Side-chain swaps in a minibinder against a cyanobacterial GST C-terminal domain-containing protein

The starting design is a 64-residue minibinder with three helices, the third of which lies against a helical surface of the target, a GST C-terminal domain-containing protein from Cyanobacteriota. Every structure here is a prediction, and every binding outcome is computed from those structures rather than measured.

Target sequence: MEVKGGLFEILSKIKARPGLYIGRPSLSDLFIFLAGYKTARRELGIEPTVEEMRFYQEFHQFVEKKYNLHTSNAWAKIILLYCPDEKQGFERFFQLLEEFQQLGSQEIPADGIEDKEVIMSCVS

Starting design: SFEDRLGFSNDAISEWKKKGLKDPKARKMLKETEKKVKKAKTLGEAVFYAAVLLVLLEVLAMEQ

Co-folded model of the target and the binder:
């Protein structure tokens, strides 16, 4: 299975050059951009990777846990509650994203990996 | 204007008009998106559709 460009590649590009893609380093605008990105790929039938699906399904809960909150607010609003402005929110998102991705790579000890990865490959 | 702040979007639209998308859904989405960008009243609307244009650029690259 080959992973083609996608969510994380565009996120890396936006982190490096936010002016080009979203006009400024703004977490609120990034969140809107990601909504458009996800919507367009879904409507065109472009399947998310396992890693992209994990982000869409789990990142909200990760942010809630990090801030010890339970709220209907989107993760972007949660992050912005604790930042003085949109730029620092943008920077904090990428810090949290890196942490989230590292947690995924440490998710299961070797003795705990059973048929989980095989099942996900067969179903997804 | 919002379009000026999102220079990527204008260049991308020009490329699609020159090269042409093959996928019918992508072509319809491009036409709708051009209208939405023109009518965008907020930066958020423009950013949303800039993301749509990026995805259409990915489709164009896959069709090459």
């Amino acid at each position: 299975m080959e992973v083609k460009g996608g969510l994380f590649e565009i996120l890396s590009k936006i982190k490096a050059r936010p002016g080009l893609y979203i006009g400024r380093p703004s977490l609120s605008d990034l969140f809107i951009f990601l909504a458009g990105y996800k919507t367009a790929r879904r409507e065109l039938g472009i399947e998310p990777t396992v890693e992209e699906m994990r982000f869409y399904q789990e990142f909200h809960q990760f942010v809630e846990k990090k801030y010890n909150l339970h709220t209907s607010n989107a993760w972007a609003k949660i992050i912005l509650l604790y930042c003085p402005d949109e730029k620092q929110g943008f920077e904090r998102f990428f810090q949290l994203l890196e942490e989230f991705q590292q947690l995924g790579s440490q998710e299961i000890p070797a003795d705990g990996i059973e048929d989980k990865e095989v099942i996900m490959s067969c179903v997804s | 204007s919002f379009e000026d702040r999102l220079g990527f979007s204008n260049d991308a639209i020009s490329e699609w008009k020159k090269k042409g998308l093959k996928d019918p859904k992508a072509r319809k989405m491009l036409k709708e998106t051009e209208k939405k960008v023109k009518k965008a009243k907020t930066l958020g609307e423009a950013v949303f559709y800039a993301a749509v244009l990026l995805v259409l650029l990915e489709v164009l690259a896959m069709e090459q």

Along binder helix 3, V47 and F48 meet the patch around target I32, A51 and V52 lie over target G36, and L54 and V55 rest against target Y37. Binder E58 forms a hydrogen bond with that tyrosine and a salt bridge with target R41. From helix 1, L6 and F8 reach target I22 and L20 respectively, while M29 in helix 2 leans on target A40, E43 and L44. Each round alters the current lead, initially the starting design, and is compared with it. All swaps are in the binder.

Round 1 makes the swap A50P in helix 3, and the variant ranks worse. Alanine grazes target Y21 and F33, whereas proline grazes only F33. Proline lacks the backbone amide hydrogen that helps hold a helix together, so strain in the main interface helix is a likelier cause than the small loss of contact.

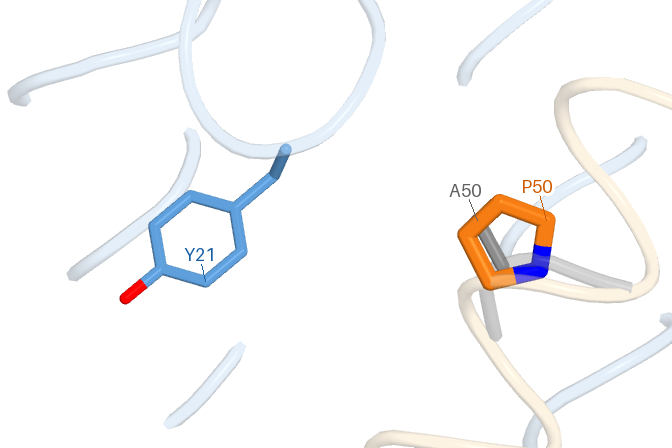
A50P beside target Y21, with the old side chain gray, the new one orange and the target residue blue. Each close-up shows one of several predicted models, with close polar atoms joined by dashes; some don't hold up in repeat predictions, and the text doesn't count them.

In round 2, V55S in helix 3 scores far below the current lead. Valine nestles against target Y37, A40 and R41, but with serine the binder has no reliable placement. The smaller, polar side chain probably gives up nonpolar packing that this site needs.

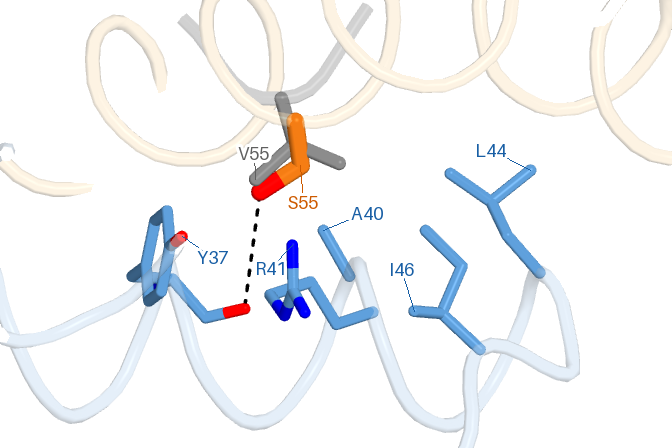
V55S with target Y37, A40, R41, L44 and I46.

Round 3 tries V52L, also in helix 3, and the modelled interaction gets much weaker. Valine lies on target G36 and A40, and the leucine variant yields no dependable complex. Such small target residues let helices approach closely, which may leave no room for a longer side chain.

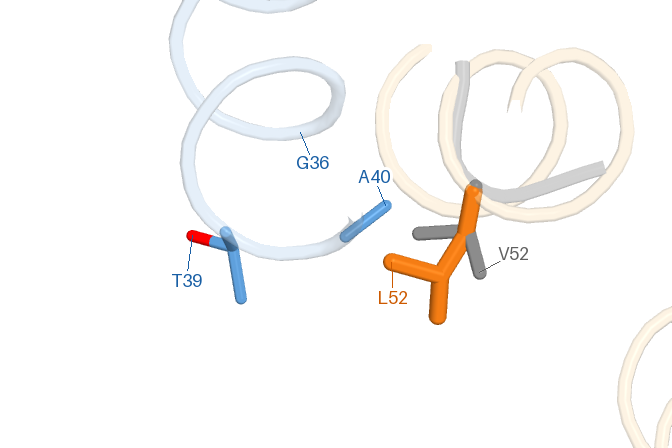
V52L opposite target G36, T39 and A40.

With V55L in round 4, the design is predicted to bind far worse. No convincing arrangement replaces the packing of valine on target Y37, A40 and R41. Leucine is also hydrophobic, so the compact, branched shape of valine appears to matter alongside its nonpolar character.

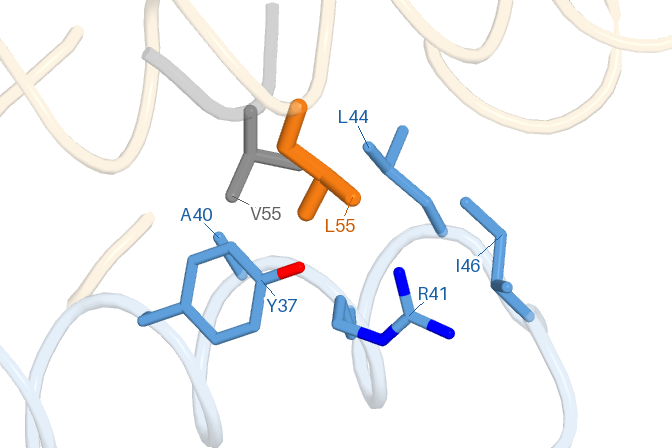
V55L near target Y37, A40 and R41.

Round 5 introduces A26W in helix 2, which ranks far worse. Alanine only brushes target L44, and with tryptophan the binder's position becomes uncertain. The large indole ring may crowd either the target or the binder's own helices.

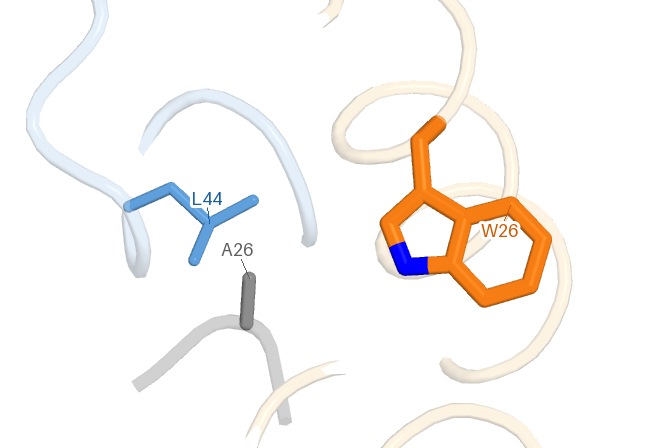
A26W near target L44, with the variant laid onto the earlier design's pose.

V55E, in round 6, scores far below the current lead. The valine contacts with target Y37, A40 and R41 give way to a complex that cannot be placed with confidence. Glutamate could in principle pair with the arginine, but the cost of burying a charge probably outweighs any such gain.

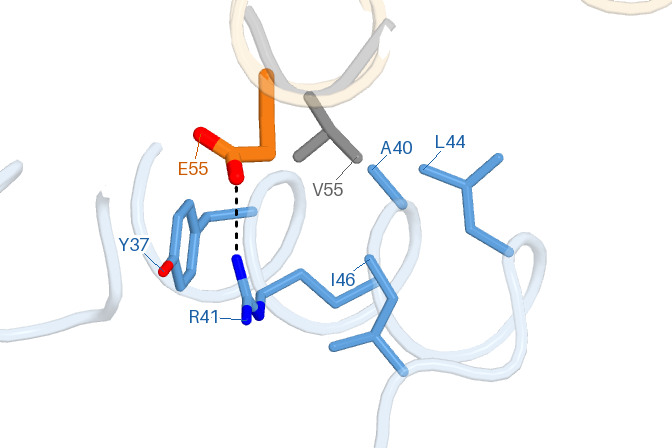
V55E among target Y37, A40, R41, L44 and I46.

Round 7 makes F48L in helix 3 and ranks about the same, so the swap is not kept. Phenylalanine spreads over target I32, A35, G36 and T39, while leucine holds only I32. Elsewhere, binder L43 gains target R24 and binder V52 loses target G36. The broad footprint of the ring therefore seems dispensable.

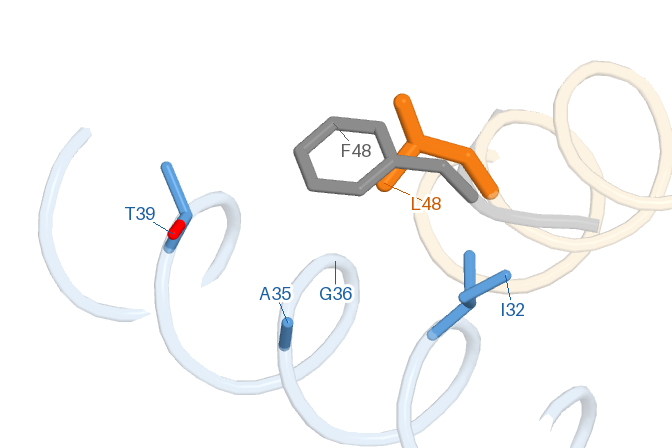
F48L against target I32, A35, G36 and T39.

In round 8, F48D makes the modelled interaction much weaker. Aspartate keeps just a glancing contact with target I32, and the binder shifts. Binder A50 and M62 settle on target F33 and I46 respectively, but binder V52 leaves target G36 and A40, and binder L54 leaves target Y37. Since leucine is tolerated, the likely problem is a short, charged side chain on a largely nonpolar patch.

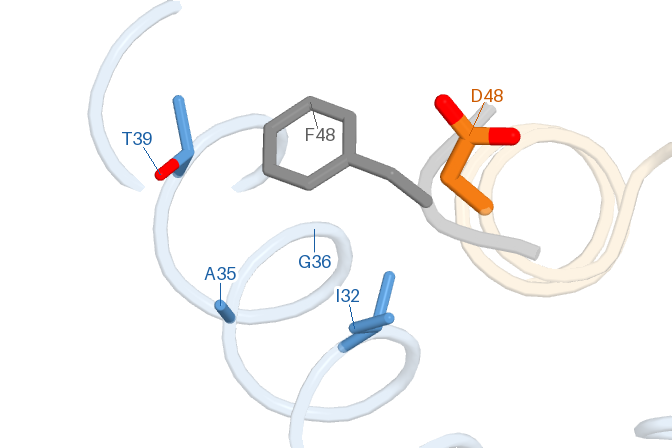
F48D with target I32, A35, G36 and T39.

Round 9 tests K25S in helix 2, which scores about level with the current lead and is not carried forward. Lysine skims target E43 and L44, whereas serine has no lasting contact with the target. Any attraction between the lysine and the glutamate apparently contributes little.

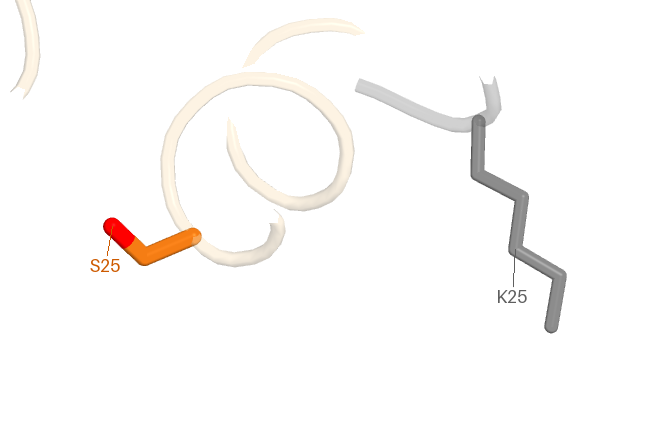
K25S with the old binder laid onto the new pose and no target residue close enough to be drawn.

Round 10 brings V55W, and the variant ranks far worse. Where valine fits against target Y37, A40 and R41, tryptophan leaves the binder without a credible docking position. Smaller, longer, charged and aromatic replacements all fare badly, which suggests a snug site suited to a compact hydrophobic residue.

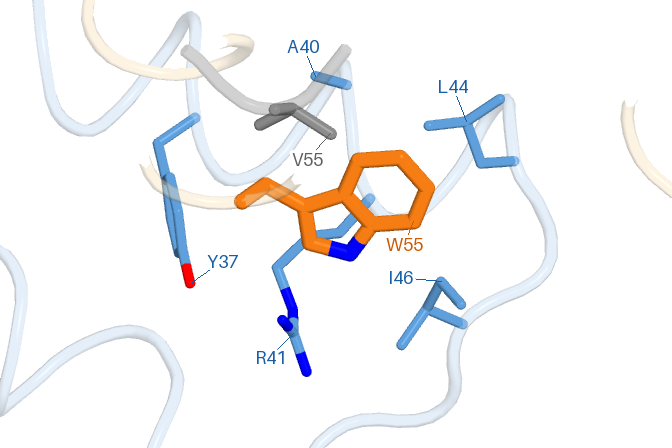
V55W beside target Y37, A40 and R41.

Round 11 combines A51H and M62R in helix 3, and the result is predicted to bind far worse. Beforehand, binder A51 sits against target F33, G36 and Y37, and binder M62 lightly touches target I46. Afterwards, no trustworthy complex emerges. Crowding by histidine over the target glycine is plausible, but neither swap is tested alone.

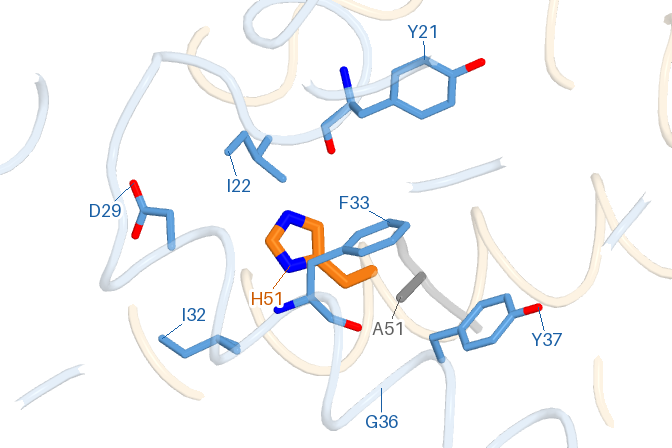
A51H with nearby target residues, including F33, G36 and Y37.

A26V in round 12 scores far below the current lead. Valine, like alanine, only brushes target L44, so the local contact does not explain the drop. Farther away, binder L54 loses target Y37, and the salt bridge from binder E58 to target R41 disappears. Together with the tryptophan result, this suggests that bulk at position 26 disturbs how the binder's helices sit.

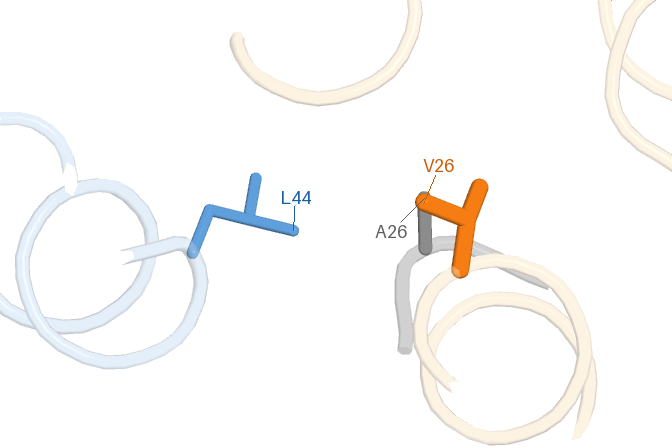
A26V next to target L44.

Round 13 makes L54V in helix 3, and the modelled interaction gets stronger. Valine retains the leucine's contacts with target I10, F33 and Y37 and adds target Y21. Binder E58 also gains a hydrogen bond to the backbone of target G6, although binder V52 loses target G36. The shorter side chain may let the helix seat better against this aromatic cluster. The variant becomes the current lead.

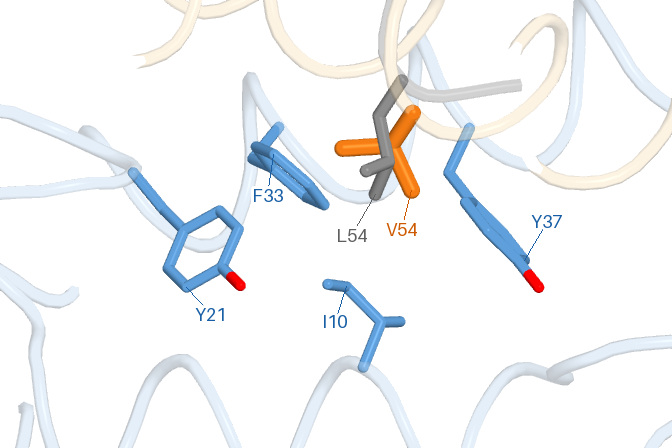
L54V among target I10, Y21, F33 and Y37.

In round 14, R5V in helix 1 ranks better. Arginine has no persistent partner on the target, whereas valine rests on target I22. Binder L43 also picks up target R24, while binder F48 loses target T39. Added nonpolar contact with the isoleucine is a reasonable explanation, and R5V joins L54V in the current lead.

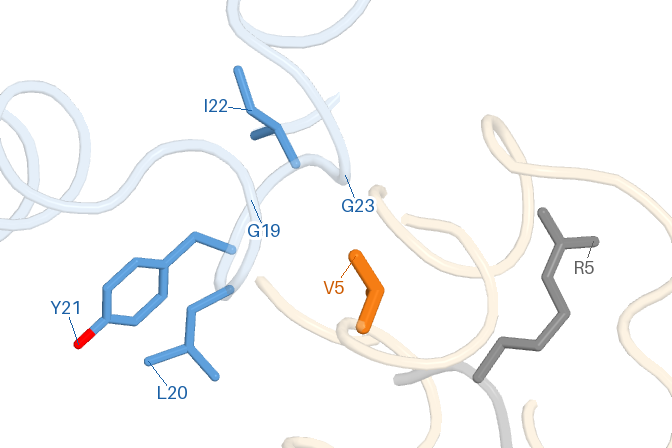
R5V near target G19, L20, Y21, I22 and G23, with the old binder laid onto the new pose.

Round 15 pairs W16L in helix 1 with M62A near the end of helix 3, and the variant scores above the current lead. Neither residue at position 16 engages the target consistently. Methionine 62 has no stable contact at this stage either, but alanine there meets V3 in the target's N-terminal loop. The gain could come from that contact, from an effect of leucine within the binder, or from both. The two swaps are carried forward together.

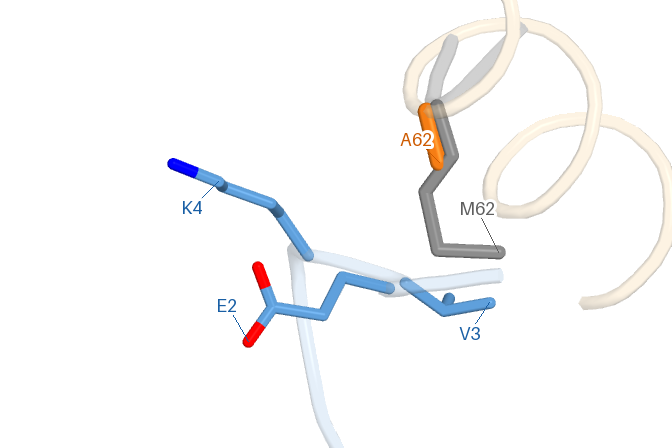
M62A beside target E2, V3 and K4.

F48Y in round 16 leaves the ranking essentially unchanged, and the current lead stays. Phenylalanine, which in this lead again reaches target T39, also covers target I32, A35 and G36. Tyrosine keeps all of these but T39, and its hydroxyl brings no evident benefit.

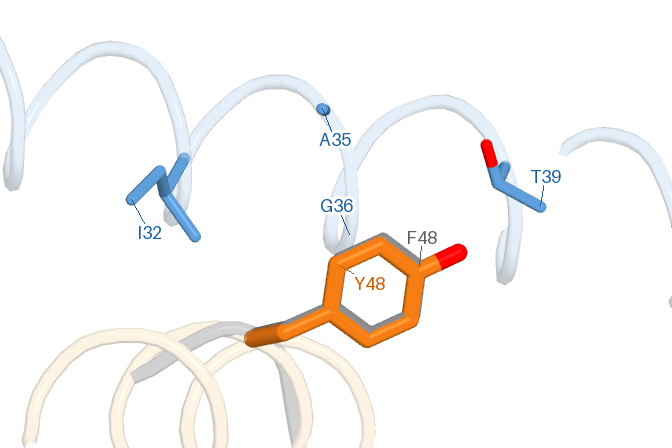
F48Y over target I32, A35, G36 and T39.

Round 17 tries V47I in helix 3, which is predicted to bind about as well as the current lead and is not retained. Isoleucine preserves the packing on target I22, I32 and F33 and extends to target D29, while binder L43 loses target R24. The site seems to have room for the extra carbon, and the gain and loss may offset each other.

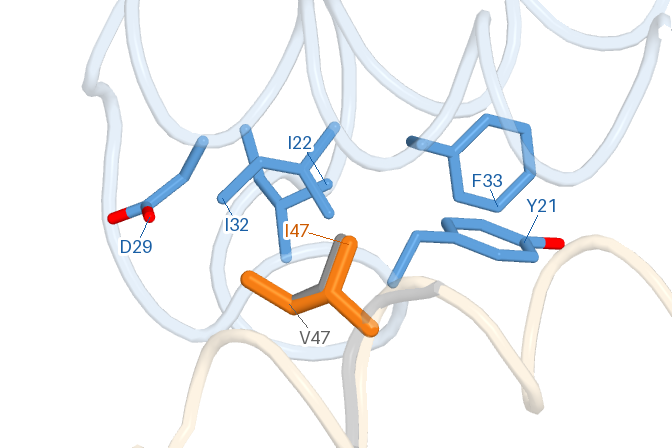
V47I with target Y21, I22, D29, I32 and F33.

In round 18, F48M scores about the same, so phenylalanine remains. Methionine holds target I32 but gives up target A35, G36 and T39. Leucine, tyrosine and methionine all maintain packing on I32 and aspartate does not, which points to that contact as the main job of this position.

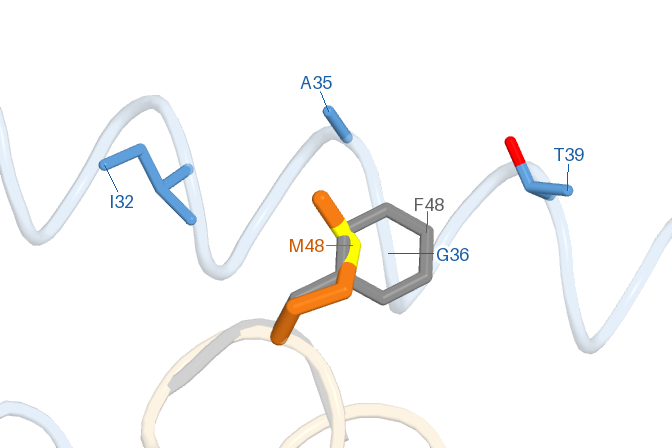
F48M facing target I32, A35, G36 and T39.

The best design overall is the lead from round 15, which carries R5V, W16L, L54V and M62A. It ranks far better than the starting design, and its interface is predicted with confidence.

Final design: SFEDVLGFSNDAISELKKKGLKDPKARKMLKETEKKVKKAKTLGEAVFYAAVLVVLLEVLAAEQ

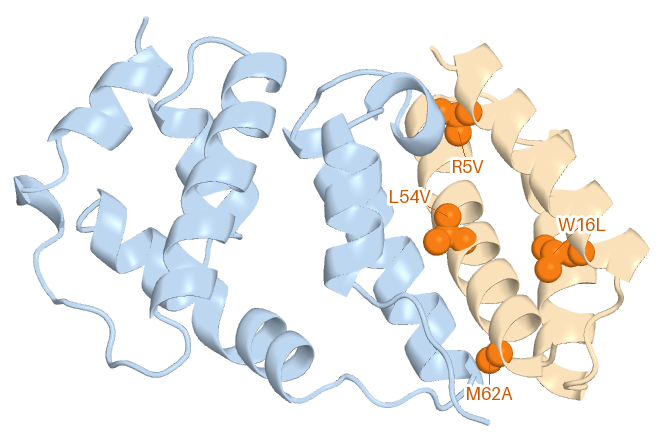
The whole final complex, with the target pale blue, the binder pale orange and the side chains that differ from the start shown as orange spheres.

Against this target, the predictions favor a binder helix that presents compact nonpolar side chains to the surface around target F33, G36, Y37 and A40. Binder A51, V52, V54 and V55 form its center. Valine is preferred to leucine at positions 52, 54 and 55, and at 55 also to serine, glutamate and tryptophan. Alanine is the cautious choice at 51, although its replacement is tested only in a pair. There is more latitude near target I32, where binder position 47 accepts valine or isoleucine and position 48 accepts phenylalanine, tyrosine, leucine or methionine.

Around that center, the best-ranked model has binder V5 on target I22, binder F8 on target L20 and Y21, and a backbone hydrogen bond between binder S1 and target G23. Binder M29 covers target A40, E43 and L44, and binder L43 meets target G23, R24 and D29. Binder E58 supplies polar links to target Y37 and R41, while binder V59 and A62 reach target M1 and V3 respectively. Of these surrounding positions, only 5 is tested alone, and there valine is favored over arginine. The predictions argue against proline at binder position 50, acidic residues at 48 or 55, and added bulk at 26, 52 or 55.